# Fitting a nanobody to a charged and nonpolar site on a DUF4174 protein

Burying a nonpolar surface usually favors binding, but burying a charge costs energy unless a partner replaces the water it loses. This site on the DUF4174 domain-containing protein from Algoriphagus sanaruensis posed both issues at once, with lysines and acidic residues right beside valines and leucines.

Target sequence: MIWMLFLLLVSFQETPQKPKDLVWKYRILIIQGRNEPKLFEETLKAEIEERKLALFWFSEGKLEKTIYPKRIDEASFLSLIEKKERWILIGLDGGKKAVGVEDPDFETLKKIIDSMPMRRLERSRNG

Starting nanobody (VHH) sequence: EVQLQASGGGLVQAGGSLRLSCAASGSIYRFYSMAWYRQSPGKERELVAKSNDLVPTYADSVKGRFTISNDAAKNTVDLQMNSLKPEDTAVYYCNARVVRKRSSSGASDDVWGQGTQVTVSS

All structures and binding outcomes here were computed, not measured. Numbering runs sequentially along each chain rather than following an antibody scheme. Each candidate was built from, and compared with, the best design so far, called the parent.

## CDR3 and CDR2 near the target's Lys96 to Val99 stretch

Introducing lysine in place of Gly106 in the binder's CDR3 lowered predicted binding. The glycine had only grazed target Val99, and the mutant could not be placed reliably. A long side chain may not have fitted there, or the loop may have needed glycine's flexibility.

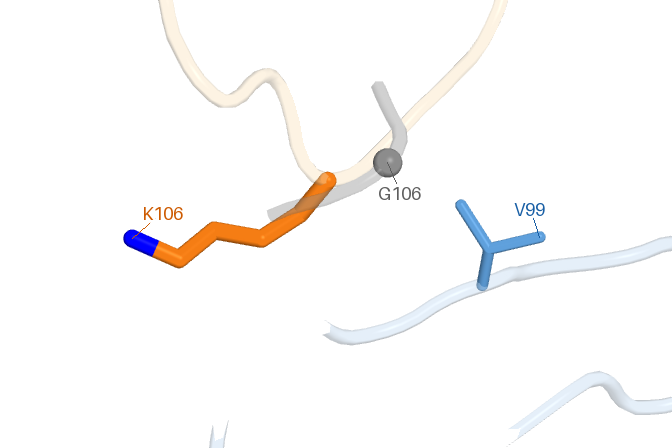
Lysine in place of Gly106, overlaid on the parent's pose near target Val99, with the old residue gray, the new one orange and the target blue. In every panel, a dashed line is a polar contact in that particular model; the description keeps to bonds found in a majority of the models.

For the candidate with glutamate in place of Asp53 in CDR2, computed affinity declined. The aspartate had made marginal contact with target Lys96, and the glutamate version had no dependable pose. Since the charge was conserved, the extra methylene was the likely problem.

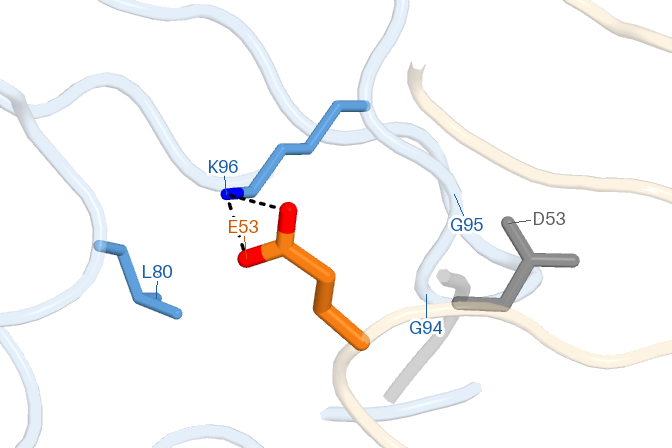
Glutamate in place of Asp53, with target Leu80, Gly94, Gly95 and Lys96.

Asparagine in place of binder Asp53, set against the parent, was predicted to be far weaker. No convincing complex emerged. Asparagine keeps roughly aspartate's shape without its charge, which suggested that a carboxylate near target Lys96 mattered more than the light contact implied.

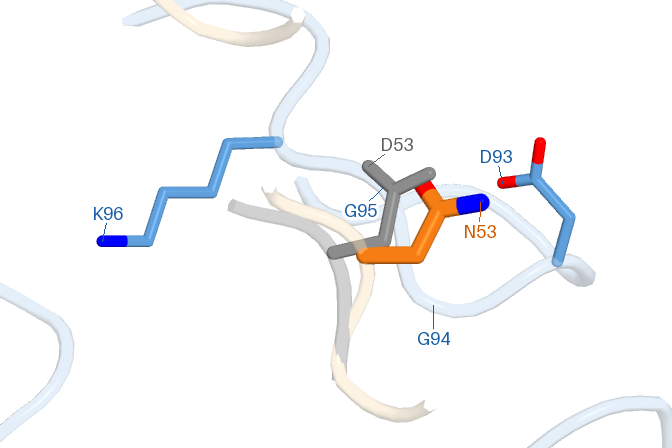
Asparagine in place of Asp53, beside target Asp93 through Lys96.

## CDR1 and its neighboring loops

As for threonine in place of Tyr29 in CDR1, the binder ended up binding worse in the model. The tyrosine had rested against target Lys84 and Glu85 and hydrogen-bonded to the latter. The mutant's placement was uncertain, but threonine probably lacked the reach to do either job, despite having a hydroxyl.

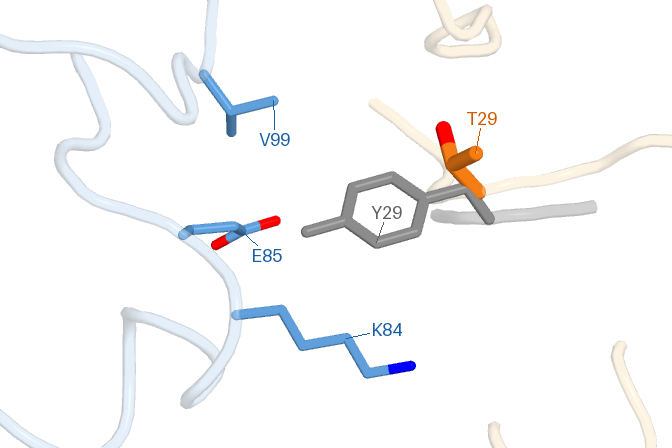
Threonine in place of Tyr29, with target Lys84, Glu85 and Val99.

A candidate combining threonine in place of Asp53, asparagine in place of Ser104 and glutamate in place of Gly106 was expected to be far less able to bind. The original binder residues had brushed target Lys96, Val101 and Val99, respectively, and no trustworthy pose remained. Losing the aspartate or the glycine had already hurt alone, but the blame here could not be divided. The starting design remained the parent.

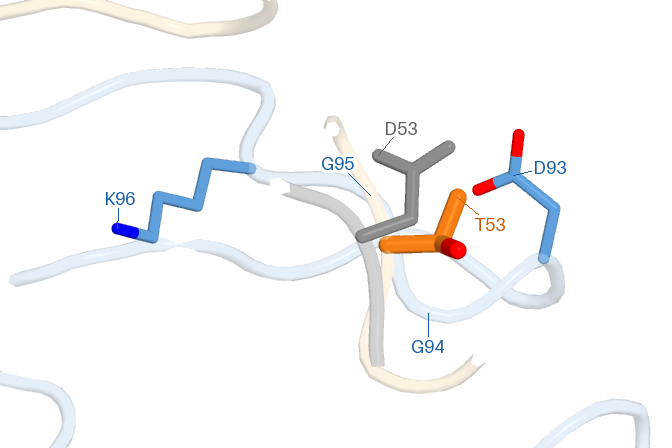
Threonine in place of Asp53, beside target Asp93 through Lys96.

Binding-wise, the candidate with phenylalanine in place of Tyr32 in CDR1 and lysine in place of Ala107 in CDR3 was predicted to be improved. The ring still lay along target Lys96 through Val99, although its hydrogen bond to the Val99 backbone was gone. The alanine had made no lasting contact, whereas the lysine hydrogen-bonded to target Ser115.

Elsewhere, binder Tyr29 and Val99 both gained packing against target Val99, and binder Ser108 formed a backbone-to-backbone hydrogen bond with target Lys97. Binder Arg30 stopped packing against target Lys96. Better seating along the strand may have explained the gain, though neither mutation could be credited alone. Both were carried forward.

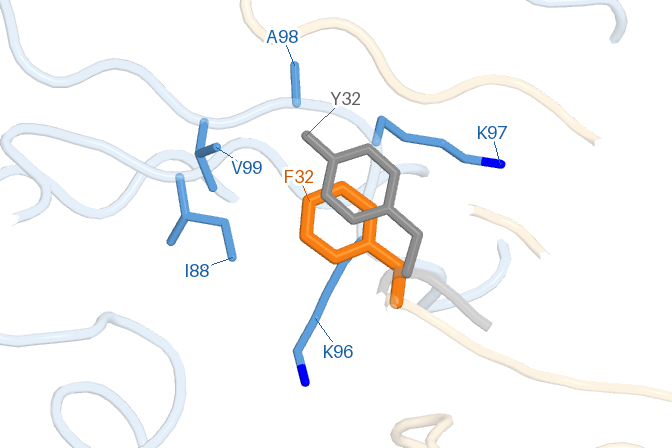
Phenylalanine in place of Tyr32, with target Ile88 and Lys96 through Val99.

Introducing alanine in place of the binder's new Phe32 sharply lowered modelled binding. The ring had covered target Lys96 through Val99, and without it the binder found no reliable position. Lysine stems, alanine and valine all offer nonpolar surface, which a lone methyl group presumably could not cover.

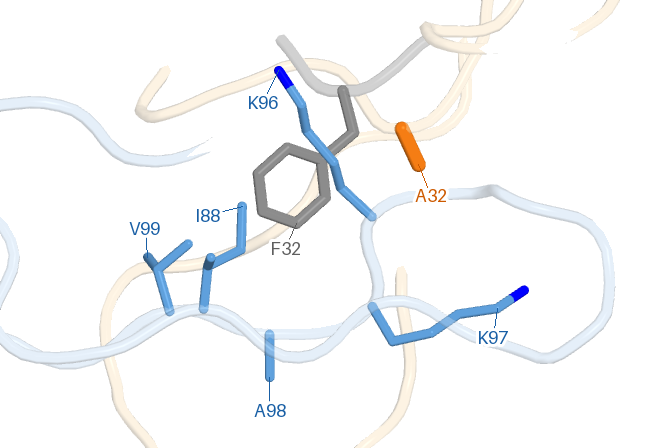
Alanine in place of Phe32, with target Ile88 and Lys96 through Val99.

For the binder with leucine in place of Tyr29, tyrosine in place of Phe32 and lysine in place of Arg97, predicted affinity declined steeply. Its new contacts could not be established. Leucine could not reproduce Tyr29's hydrogen bond to target Glu85, tyrosine returned a hydroxyl to the ring lying on the strand, and lysine preserved the positive charge that had sat near target Lys97. Their separate effects were unresolved.

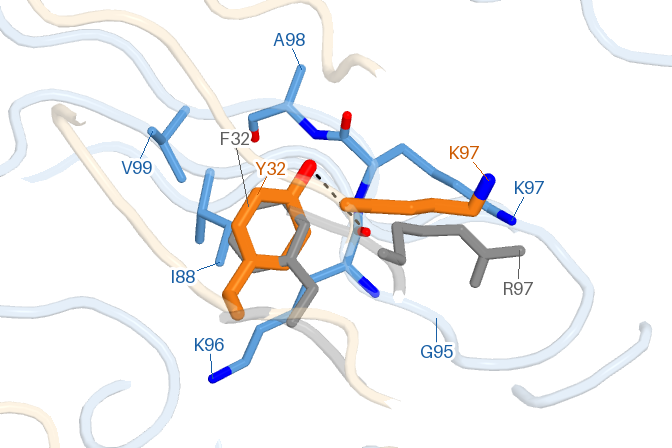
Tyrosine in place of Phe32 and lysine in place of Arg97, with target Ile88 and Gly95 through Val99.

Valine in place of Phe31 in CDR1, compared with the parent, came out stronger in the prediction. Neither residue touched the target consistently, so direct contacts did not explain it. Neighboring binder Arg30 regained its packing against target Lys96, possibly because the smaller side chain let the loop settle differently. This candidate became the parent.

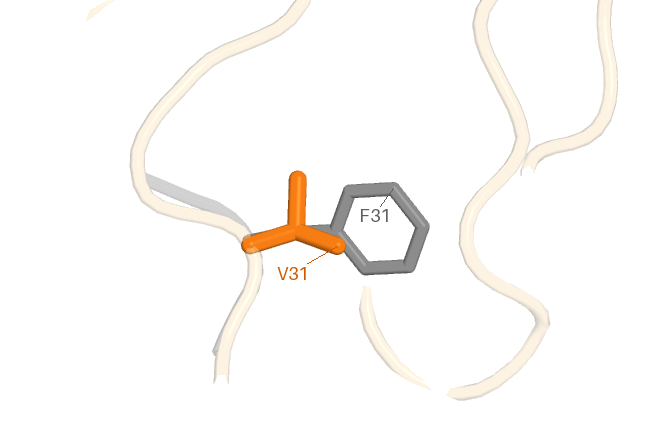
Valine in place of Phe31, with no target residue close enough to show.

As for leucine in place of Arg30 in CDR1, the binder ended up with far worse computed binding. The arginine had formed salt bridges with target Glu82 and Glu85, hydrogen-bonded to the backbone of target Leu80, and leaned against target Glu82 and Lys96. The mutant had no dependable pose. Those polar interactions, impossible for leucine, apparently outweighed any repulsion between the arginine and the lysine.

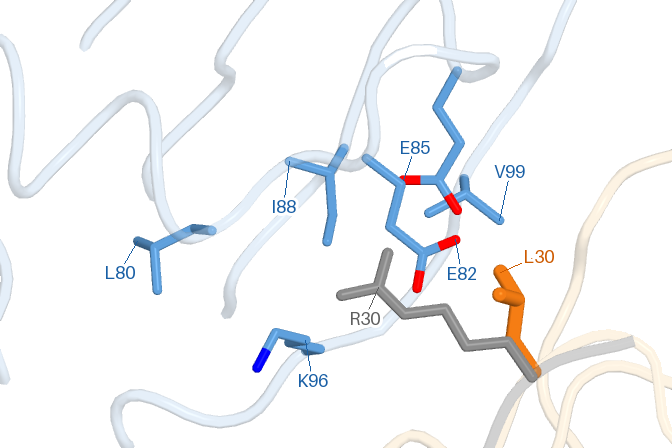
Leucine in place of Arg30, overlaid on the parent's pose near target Leu80, Glu82, Glu85 and Lys96.

## The patch at target Lys20 and the charged loops

A binder with phenylalanine in place of Val55 in CDR2 and methionine in place of Arg102 in CDR3 was expected to be about as able to bind as the parent. The valine had skimmed target Lys20, while the ring packed against both Lys20 and Val23. The methionine reached target Val99, Gly100 and Val101, where the arginine had made no stable contact. However, binder Tyr29 lost its packing with target Val99, as did binder Asp53 with target Lys96. Gains and losses may have cancelled, and the parent was kept.

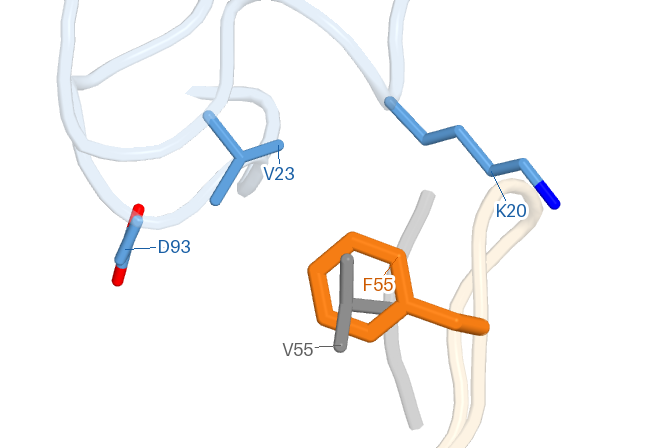
Phenylalanine in place of Val55, with target Lys20, Val23 and Asp93.

Binding-wise, the candidate with glycine in place of Arg30 and phenylalanine in place of Ser108 was severely impaired in the model. It could not be positioned with confidence. Glycine removed the side chain bridging target Glu82 and Glu85, and the bulky ring may have disturbed the serine's hydrogen bonding to the backbone of target Lys97. The arginine's loss could have been enough, but the serine mutation was not tested alone.

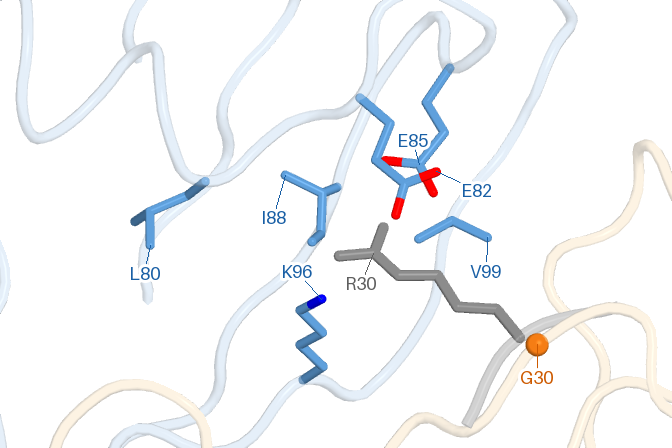
Glycine in place of Arg30, with target Leu80, Glu82, Glu85 and Lys96.

Introducing phenylalanine in place of Val55, arginine in place of Lys101 and methionine in place of Arg102 left the binder's predicted affinity about the same. The ring again covered target Lys20 and Val23, the methionine met target Val101, and binder position 101 stayed out of steady contact. Binder Tyr29 traded packing with target Val99 for Glu85. The added nonpolar contact brought no clear benefit, and these mutations were not adopted.

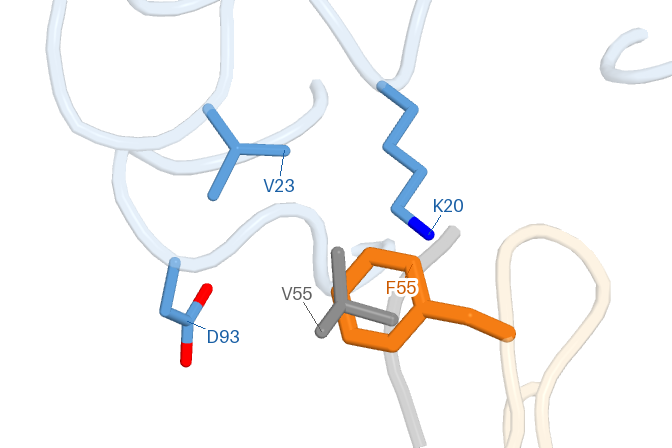
Phenylalanine in place of Val55, near target Lys20, Val23 and Asp93.

For the candidate with lysine in place of Asn52 and serine in place of Asp53, both in CDR2, modelled affinity declined. In the parent, the asparagine had grazed target Asp93 through Gly95, and the aspartate had by now packed against target Lys96 and formed a salt bridge with it. Neither replacement held a contact, and binder Arg30 also lost its packing with that lysine. The missing salt bridge was a plausible cause, consistent with the earlier aspartate mutations.

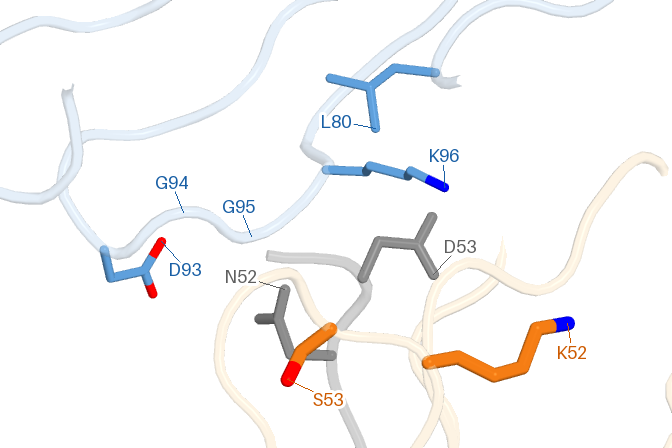
Lysine in place of Asn52 and serine in place of Asp53, with target Leu80 and Asp93 through Lys96.

## The target strand and its flanks

Proline in place of binder Phe32, against the parent, gave far weaker predicted binding. No reliable complex was found. Like alanine, proline probably could not replace the aromatic surface over target Lys96 through Val99, and it may also have distorted CDR1.

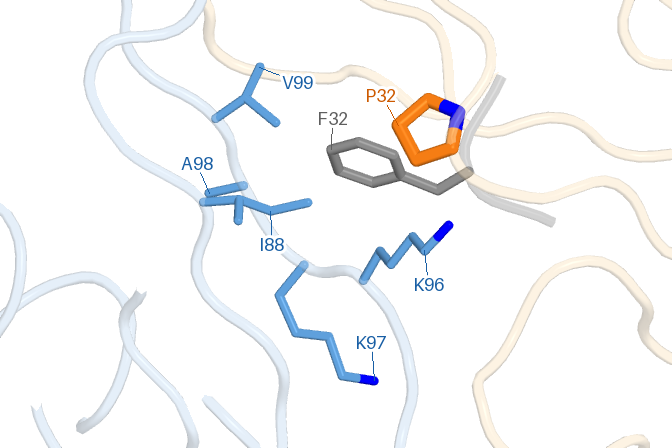
Proline in place of Phe32, with target Ile88 and Lys96 through Val99.

As for tyrosine in place of Phe32 together with tryptophan in place of Ser105 in CDR3, the binder ended up binding far worse by computation. The tyrosine kept the ring's contacts and restored the hydrogen bond to the backbone of target Val99. The serine had lightly touched target Trp87, Val99 and Ile112, whereas the tryptophan pressed against Thr108 and Ile112.

Binder Asn52 gained packing with target Gly95, but binder Tyr29 and Val99 lost theirs with target Val99, as did binder Asp53 with target Lys96. The pair of mutations may have shifted the binder off its best seat, although each looked reasonable locally.

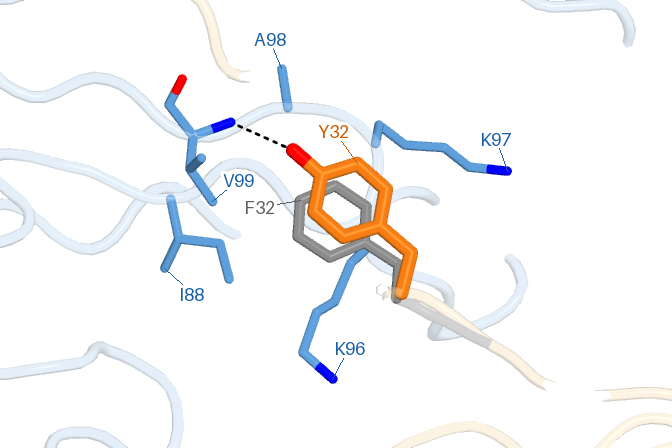
Tyrosine in place of Phe32, with target Ile88 and Lys96 through Val99.

A candidate with phenylalanine in place of Val55 and threonine in place of Pro56 in CDR2, plus asparagine in place of Arg97 in CDR3, was expected to be better able to bind. The ring once more lay against target Lys20 and Val23, while position 56 had no persistent contact before or after. The arginine had sat near the like charge of target Lys97, whereas the neutral asparagine just brushed target Lys96. Binder Tyr29 gained packing with target Glu85, and binder Leu54 lost it with target Leu80.

Since the same phenylalanine had given no net gain in other combinations, relief of repulsion or a freer CDR2 backbone may have contributed, but neither was isolated. All three mutations were kept.

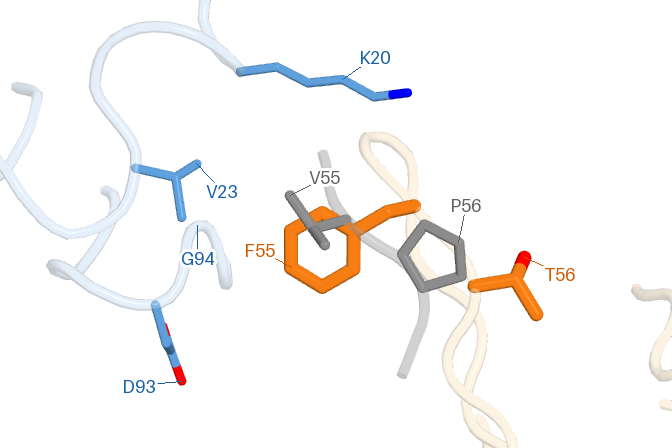
Phenylalanine in place of Val55 and threonine in place of Pro56, with target Lys20, Val23, Asp93 and Gly94.

## The whole interface

That candidate was the best overall, with a confidently modelled interface and far better predicted binding than the start. Its new residues were Val31, Phe32, Phe55, Thr56, Asn97 and Lys107.

Final sequence: EVQLQASGGGLVQAGGSLRLSCAASGSIYRVFSMAWYRQSPGKERELVAKSNDLFTTYADSVKGRFTISNDAAKNTVDLQMNSLKPEDTAVYYCNANVVRKRSSSGKSDDVWGQGTQVTVSS

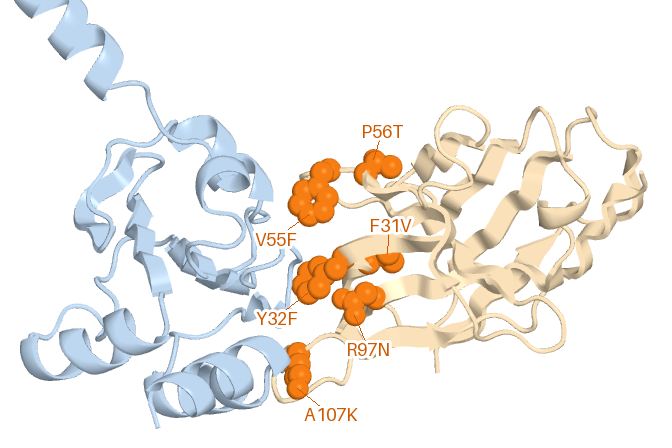
The final complex, with the target pale blue, the binder pale orange and the side chains that differ from the start as orange spheres.

The predictions favored a binder anchored through CDR1, with arginine at 30 for target Glu82 and Glu85, an aromatic ring at 32 over target Lys96 through Val99, and tyrosine at 29 reaching target Lys84 and Glu85. Valine was preferred to phenylalanine at binder position 31, apparently indirectly. In CDR2 they favored aspartate at 53, short and negative, opposite target Lys96. In the final CDR3, Gly106 and Ser108 paired backbone to backbone with target Val99 and Lys97.

Phenylalanine rather than tyrosine at binder position 32, along with Phe55, Thr56, neutral Asn97 and Lys107, was favored only in combinations. The predictions argued against removing the binder's ring at 32 or its charges at 30 and 53, lengthening Asp53, shortening Tyr29, or putting a long, charged side chain at 106. Extra nonpolar bulk did not reliably help, particularly when existing packing against target Val99 was lost.